Scientist: A lysine juts from a strand near two loop cysteines at this site on our target, the NIF system FeS cluster assembly NifU N-terminal domain-containing protein from Alphaproteobacteria.

The target sequence is: MSELYHNRILELAAGIAHLGELQSPEGSALKVSRICGSTVQVSLNLDEAGEVVTQIAVDPKACALGQASTSILSANAIGATIGEIRSARDALSAMLKSGGPPPEGRFWELRHLEPVADYPPRHASTLLAFEAAVAAIEAALAARASV

The starting minibinder, 85 residues long, is: GEKELRERLKELLLNGEYDEFERIAKENPIIAYSVYLDVSFIMTRLFGKGKVSEESLLRFAFFRDKVQEIYFKKLKEEDEEEESN

Computed backbone of the complex, before any changes:
């Protein structure tokens, strides 16, 4: 069995929390990878201070690896600070592309994707959910700044 | 049309007819990869419900490498379109 699709990855892909879209979200982003053909939409709300995610919905069109990454995001994002999500995206990218250590803290399960580092064509689909989450956060913050 | 093509490609994947899917994908790589991703979501949901075996899901998941290879090859073979002009 390939280490890419070990049992935990399959379980994560099968059990994505918060599938769908939020009604009138503060921030929403759709990320498309033309390299791999995957898409992920993330919609979210922040707390009054604009610091913590209070609600999230995810809508992935991805392979099992992208679905697993999306699952880790959606299962752990509520209660996360925007800094935690930005740091997770950066740590995931470093782990996949640059030999960085597995992410720690709230999104520690991203470590299960470490074998993807050996498969560069799969990096984009694995990152896409967290890239969409960061973009959705930026959209929410931008909307607040315009008020 | 495209709707019929997508439905045929979906049926091929759900039936495990990967050789025929691959042949069609070579002529329709963007549509085929899009359908593969749609079926991937269906397969993982069915796996979670116990309606698809782990072996079947793994065979499907590994087939992604071939589908993605066809997709990238088409994107880099813009010369075929130019030769037809």
């Amino acid at each position: 069995m390939s280490e890419l699709y070990h049992n935990r990855i399959l379980e994560l892909a099968a059990g994505i929390a918060h599938l769908g879209e939020l009604q009138s979200p503060e921030g929403s982003a759709l990320k498309v990878s033309r390299i791999c053909g995957s898409t992920v939409q993330v919609s979210l709300n922040l707390d009054e201070a604009g610091e913590v995610v209070t609600q999230i919905a995810v809508d992935p069109k991805a392979c099992a690896l992208g679905q697993a990454s999306t699952s880790i995001l959606s299962a752990n994002a509520i209660g996360a600070t925007i800094g935690e999500i930005r740091s997770a995206r950066d740590a995931l990218s470093a782990m996949l592309k640059s030999g960085g250590p597995p992410p720690e803290g709230r999104f520690w399960e991203l470590r299960h994707l470490e074998p993807v580092a050996d498969y560069p064509p799969r990096h984009a689909s694995t990152l896409l959910a967290f890239e969409a989450a960061v973009a959705a956060i930026e959209a929410a913050l931008a909307a607040r700044a315009s008020v | 049309g495209e709707k019929e093509l997508r439905e045929r490609l979906k049926e091929l994947l759900l039936n495990g007819e990967y050789d025929e899917f691959e042949r069609i994908a070579k002529e329709n790589p963007i549509i085929a990869y899009s359908v593969y991703l749609d079926v991937s979501f269906i397969m993982t949901r069915l796996f979670g419900k116990g309606k698809v075996s782990e072996e079947s899901l793994l065979r499907f998941a590994f087939f992604r490498d071939k589908v993605q290879e066809i997709y990238f090859k088409k994107l880099k073979e813009e010369d075929e379109e130019e030769e037809s002009n």

How do they meet?

Colleague: That lysine is the target's K61, and the binder's third helix lies against it, also reaching target C36, C63 and Q67. The fourth helix covers target Y5, L10, I35 and R122. Every structure and binding effect here is a computer prediction, with nothing measured.

Scientist: Take the start as our working design, and estimate whether R45I/Y71V improves, impairs or maintains binding.

Colleague: It likely impairs binding severely. Binder R45, on helix 3, hydrogen-bonds to the target backbone at A13 and A14, and Y71, on helix 4, does so at R34. Neither new side chain can make such bonds. The mutant cannot be placed reliably, and the effects of the two replacements cannot be separated.

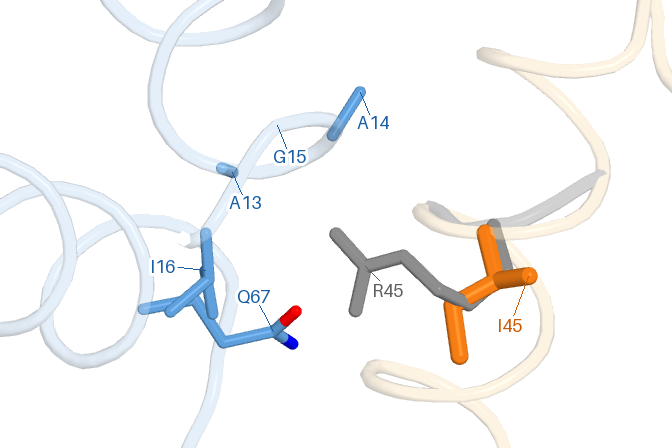
R45I laid onto the earlier design's pose, with the old side chain gray, the new one orange, and target residues including A13, A14 and Q67 blue. Only one of the repeated predictions is pictured each time, with dashes for its possible hydrogen bonds; the text follows the consensus of the predictions, so the two can differ.

Scientist: Does F41T reduce the binder's affinity for the target?

Colleague: Yes, predicted affinity falls. The phenylalanine on helix 3 rests against target L19, and a small, polar threonine may suit that greasy neighbour poorly. With no dependable model of this complex, that remains an inference.

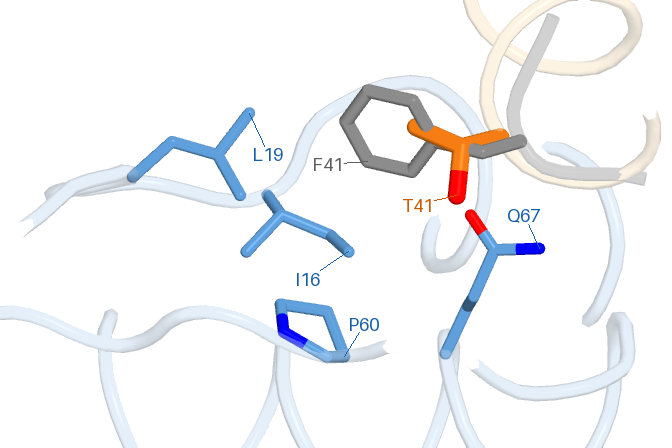
F41T with target I16, L19, P60 and Q67.

Scientist: How does F47Y/F72Q alter the way the binder recognises the target?

Colleague: Predicted recognition improves greatly, and this becomes the working design. On helix 3, tyrosine keeps the old ring's contact with target L10. On helix 4, glutamine trades packing against target I35 for a hydrogen bond to its backbone. Binder S40 also gains a bond to the backbone of target A62. Neither replacement can be credited alone.

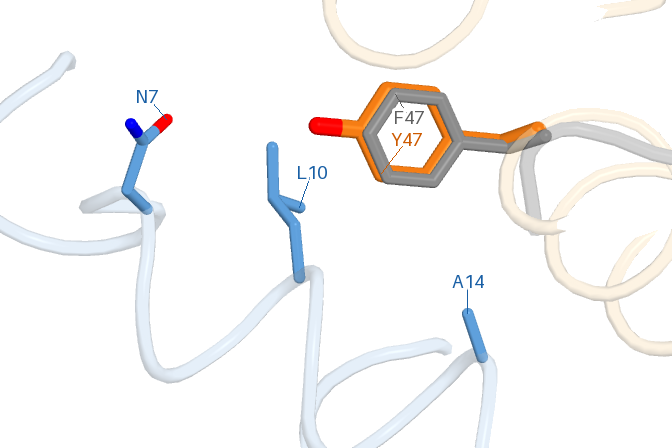
F47Y with target N7, L10 and A14.

Scientist: What is your estimate for D38I?

Colleague: It likely impairs binding badly. The aspartate on helix 3 forms a salt bridge with target K61, whereas isoleucine finds no lasting contact. The lysine's positive charge probably needs that partner.

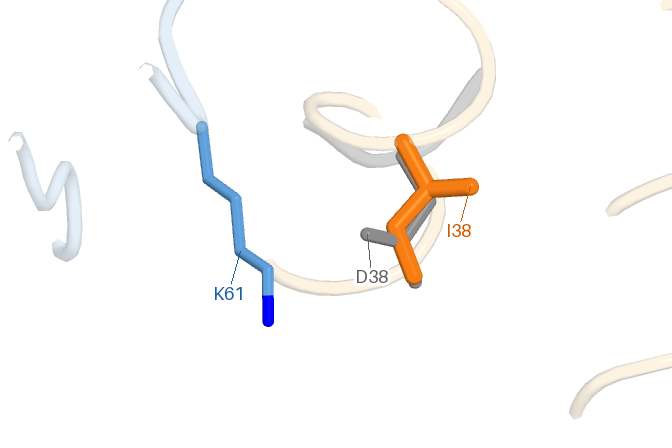
D38I beside target K61.

Scientist: Does Q68E reduce affinity?

Colleague: No, predicted affinity holds steady, and the working design keeps Q68. This helix 4 glutamine only grazes target I35, C36 and P121. Glutamate brushes I35, P121 and R122, apparently too lightly to profit from the arginine's opposite charge.

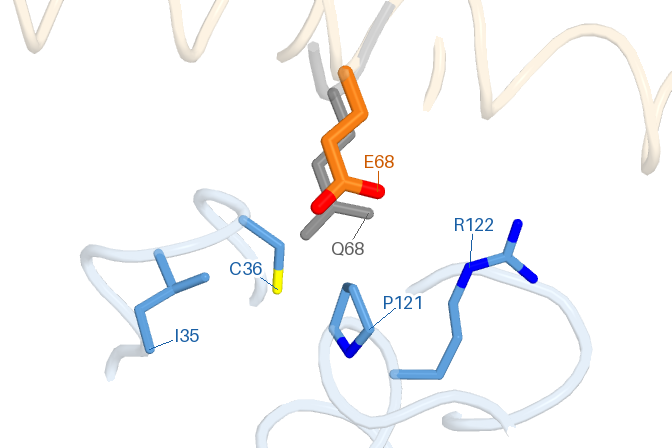
Q68E with target I35, C36, P121 and R122.

Scientist: How does L37A/D65N alter recognition?

Colleague: It worsens sharply in the prediction, leaving no trustworthy binding arrangement. Binder L37 nestles against target K61, A62 and C63, while D65 on helix 4 pairs with target R122. Alanine removes bulk and asparagine removes charge, so either or both could be responsible.

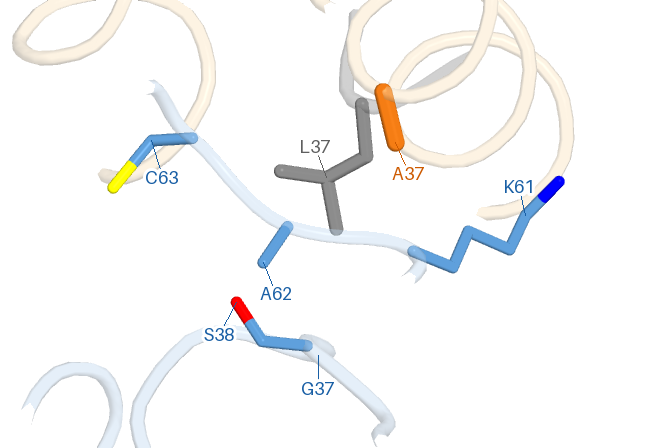
L37A with target G37, S38, K61, A62 and C63.

Scientist: Would Q68V improve, impair or maintain binding?

Colleague: It likely impairs binding greatly. Valine loses glutamine's light touch on the target, and binder S40 loses its bond to target A62. Those contacts hardly explain so large a drop. Since glutamate is tolerated, this position may prefer a longer polar side chain to one that branches beside the helix backbone.

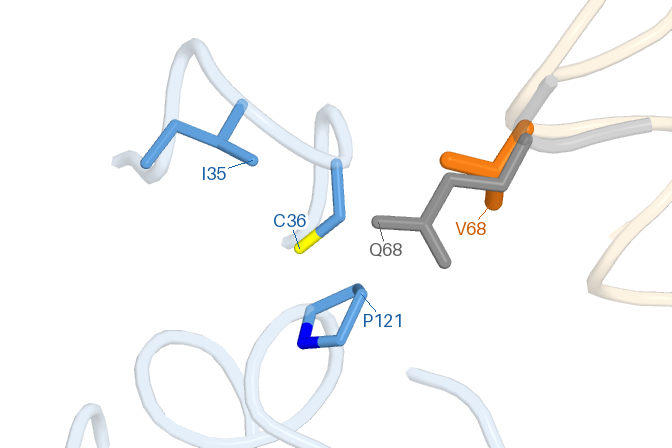
Q68V with target I35, C36 and P121.

Scientist: Does L37Y lower affinity?

Colleague: Yes, computed affinity drops a long way. Yet tyrosine keeps leucine's contacts from helix 3, adds target G37 and S38, and hydrogen-bonds to the backbone of target C36. The contacts don't account for the result, though the large ring may fit only with strain.

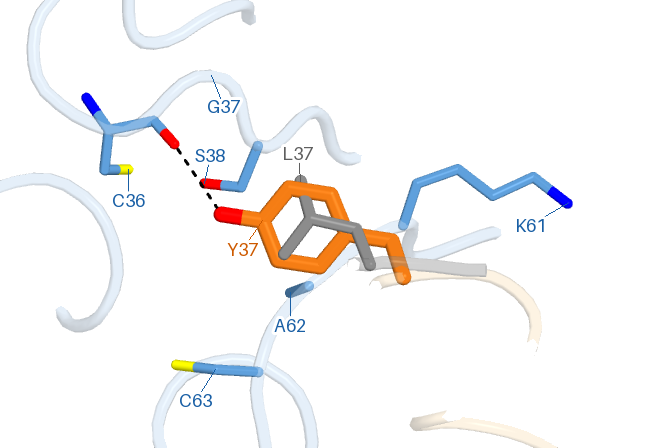
L37Y with target C36, G37, S38, K61, A62 and C63.

Scientist: What does D38P do to recognition?

Colleague: Modelled recognition becomes far worse. The salt bridge to target K61 disappears, as does binder S34's hydrogen bond to that lysine. Proline may also distort helix 3, but the lost charge is what it shares with isoleucine.

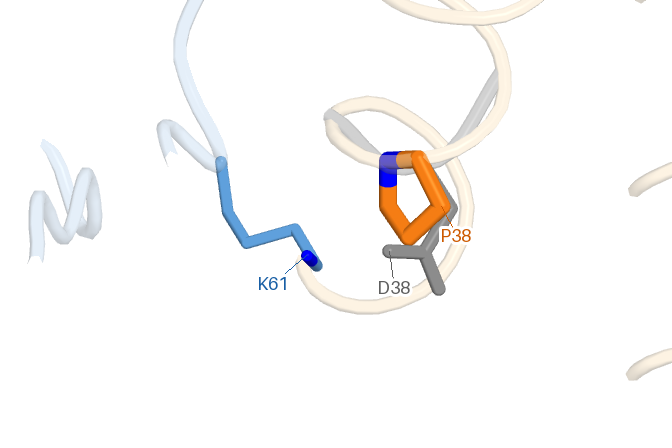
D38P beside target K61.

Scientist: Estimate the effect of R64S on binding.

Colleague: It likely improves binding, and S64 joins the working design. The arginine on helix 4 touches target C63 but holds its positive charge near target R122. Serine instead hydrogen-bonds to R122 and to target Y5, so a repulsion seems to give way to a polar match.

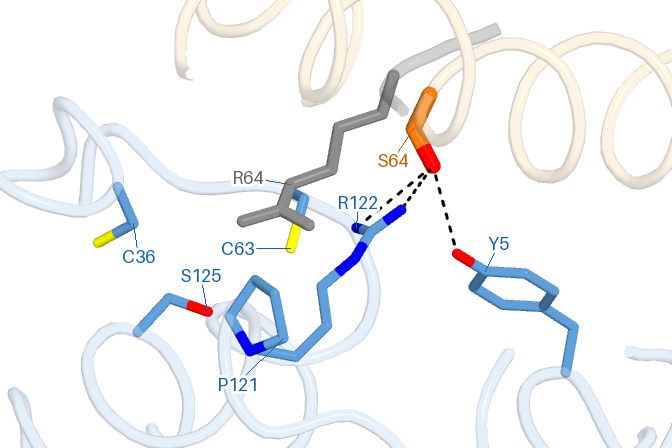
R64S with target residues including Y5, C63 and R122.

Scientist: Does R45L/D79Q reduce affinity?

Colleague: Yes, affinity is expected to decrease. Binder R45 gives up its bonds to the target backbone at A13 and A14, and D79, on helix 4, its salt bridge with target R34. Neither new residue keeps hold of the target, and either loss could matter.

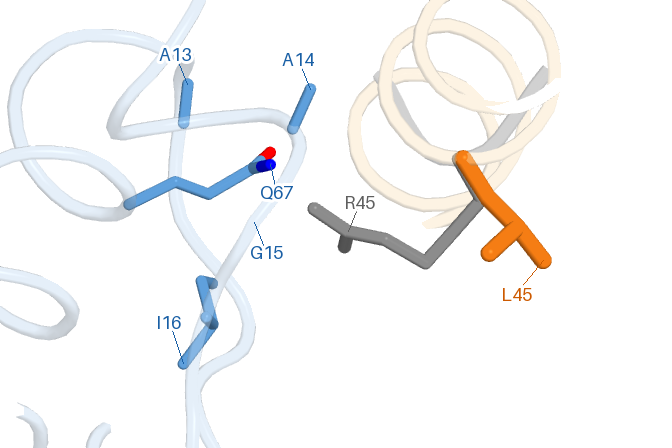
R45L with target A13, A14, G15, I16 and Q67.

Scientist: How does Y47I change recognition?

Colleague: Predicted recognition worsens greatly. The tyrosine now lies across L10 and A14 on a target helix, while isoleucine only skims A14. Being hydrophobic is apparently insufficient here without the reach of an aromatic ring.

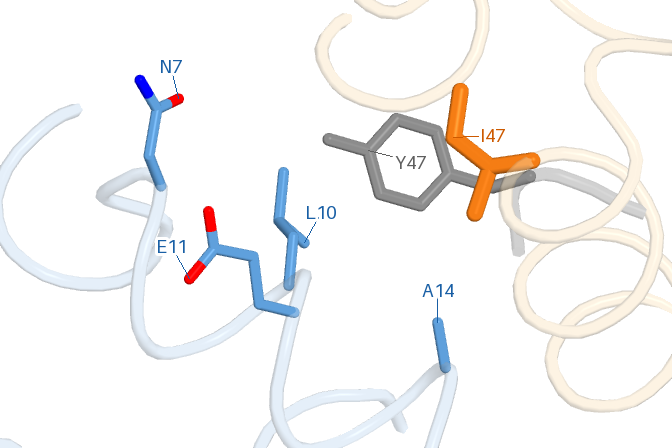
Y47I with target N7, L10, E11 and A14.

Scientist: Should D38W improve, impair or maintain binding?

Colleague: It likely impairs binding severely. Tryptophan leans against target K61, but the salt bridge goes, along with the contacts that binder S34 and L37 make with the lysine. Covering it seems a poor substitute for pairing with its charge.

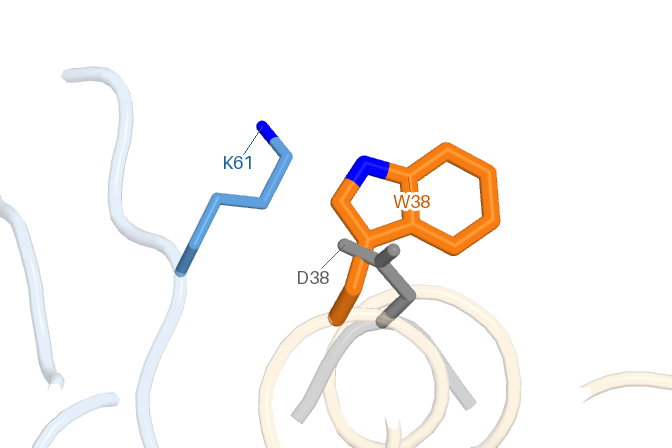
D38W beside target K61.

Scientist: Is affinity reduced by L37V?

Colleague: Yes, modelled affinity declines. Valine still meets target K61 and A62 but no longer reaches C63, and binder S34 and D38 lose their polar links to K61. With both valine and tyrosine faring worse, leucine's particular size and shape seem to suit this spot.

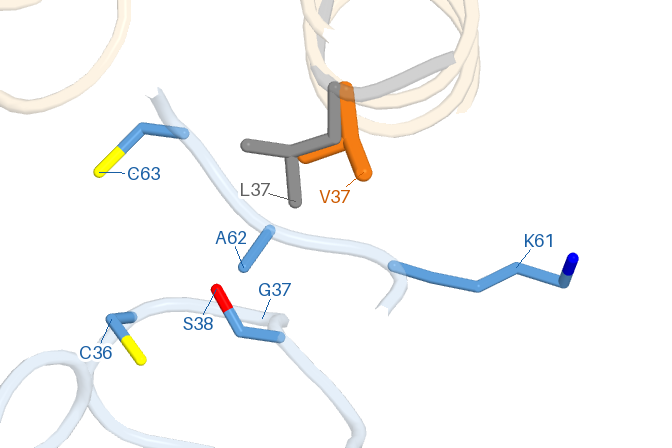
L37V with target residues including K61, A62 and C63.

Scientist: How does Y33N alter recognition?

Colleague: Recognition is predicted to improve, so the working design takes N33. On helix 3, asparagine keeps tyrosine's hydrogen bond to the backbone of target C36 without the ring's packing. Binder Q68 now rests against C36 and bonds to its backbone too, perhaps because the smaller residue leaves room.

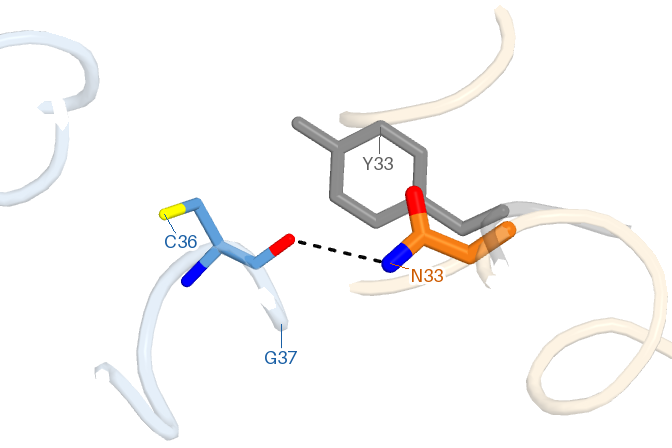
Y33N with target C36 and G37.

Scientist: What would you estimate for N33E/A61L?

Colleague: It likely maintains binding, and neither replacement is kept. Glutamate loses the backbone bond to target C36, while leucine on helix 4 retains alanine's contact with target Y5 and adds target A64. A loss and a gain may cancel, or both may be minor.

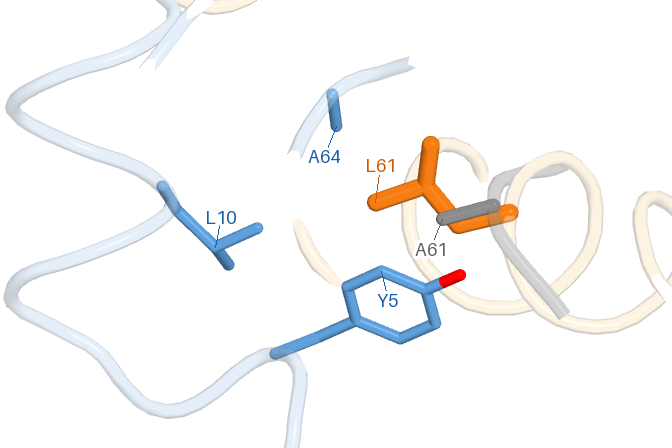
A61L with target Y5, L10 and A64.

Scientist: Does F62D reduce affinity?

Colleague: No, computed affinity stays about level, and the working design retains F62. The ring on helix 4 covers target M1, S2 and Y5, whereas aspartate touches only M1. Its packing near the target's N-terminus apparently contributes little.

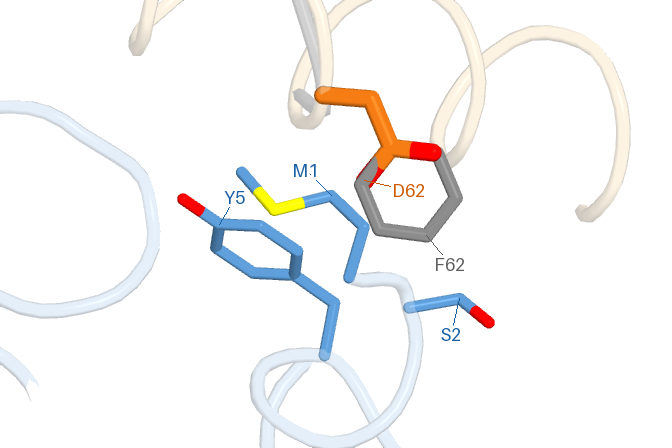
F62D with target M1, S2 and Y5.

Scientist: How does F41V affect recognition?

Colleague: Predicted recognition is essentially unchanged, so F41 stays. Valine sits against target Q67 instead of L19, and binder R45 takes up the contact with L19. Threonine is similar in shape but fared worse, which hints at a preference for nonpolar side chains, although that mutant comes from an earlier working design.

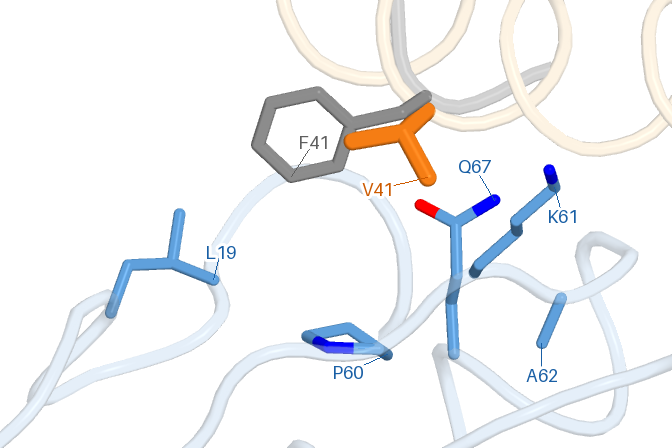
F41V with target L19, P60, K61, A62 and Q67.

Scientist: Estimate whether S34Q/T44N improves, impairs or maintains binding.

Colleague: It likely impairs binding. Both positions are on helix 3. Glutamine loses serine's hydrogen bond to target K61, and asparagine keeps threonine's packing against target A13 and Q67 but drops the bond to Q67. Polar groups presumably need the proper reach, though this mutant cannot tell us which replacement costs more.

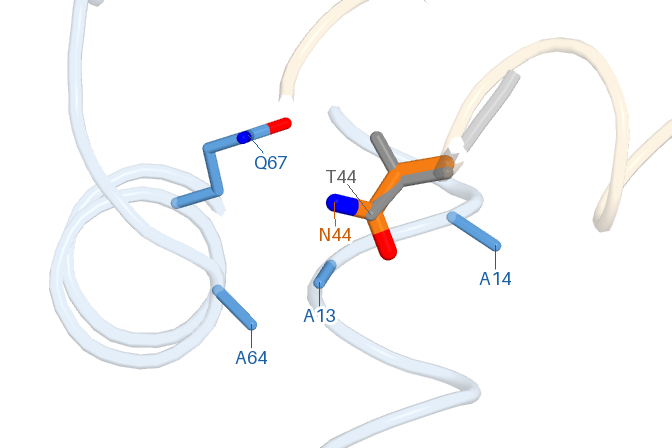
T44N with target A13, A14, A64 and Q67.

Scientist: Which design comes out best overall?

Colleague: The one carrying Y33N/F47Y/R64S/F72Q, which is predicted to bind far better than the start and has a confidently modelled interface.

Its sequence is: GEKELRERLKELLLNGEYDEFERIAKENPIIANSVYLDVSFIMTRLYGKGKVSEESLLRFAFFSDKVQEIYQKKLKEEDEEEESN

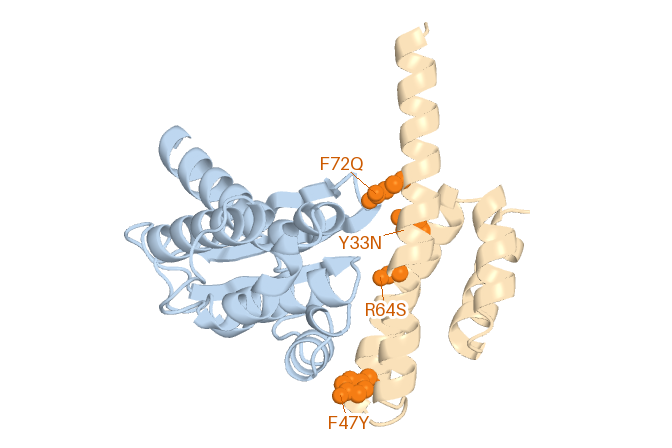
The whole final complex, with the target pale blue, the binder pale orange, and the side chains of Y33N/F47Y/R64S/F72Q as orange spheres.

Scientist: So what does this target want from a binder?

Colleague: On helix 3, the predictions favor an acidic D38 against target K61, a medium-sized hydrophobic L37 against target A62 and C63, and an aromatic residue at 47 over target L10 and A14. They also favor a compact, polar N33 beside target C36. On helix 4, they prefer a small hydrogen-bonding S64 near target Y5 and R122, and a longer polar residue at 68.

The case for binder S34, T44, R45, Y71 and Q72 as hydrogen-bond partners is less direct, because each changes only alongside another residue. The same goes for D65 and D79, which pair with target arginines. Binder position 62 accepts aspartate, and 41 accepts valine.

The predictions argue against removing the charge at binder position 38, shrinking or enlarging 37, placing isoleucine at 47 or valine at 68, and setting a positive charge beside target R122. Across this site, they favor matching size and charge over simply adding contacts.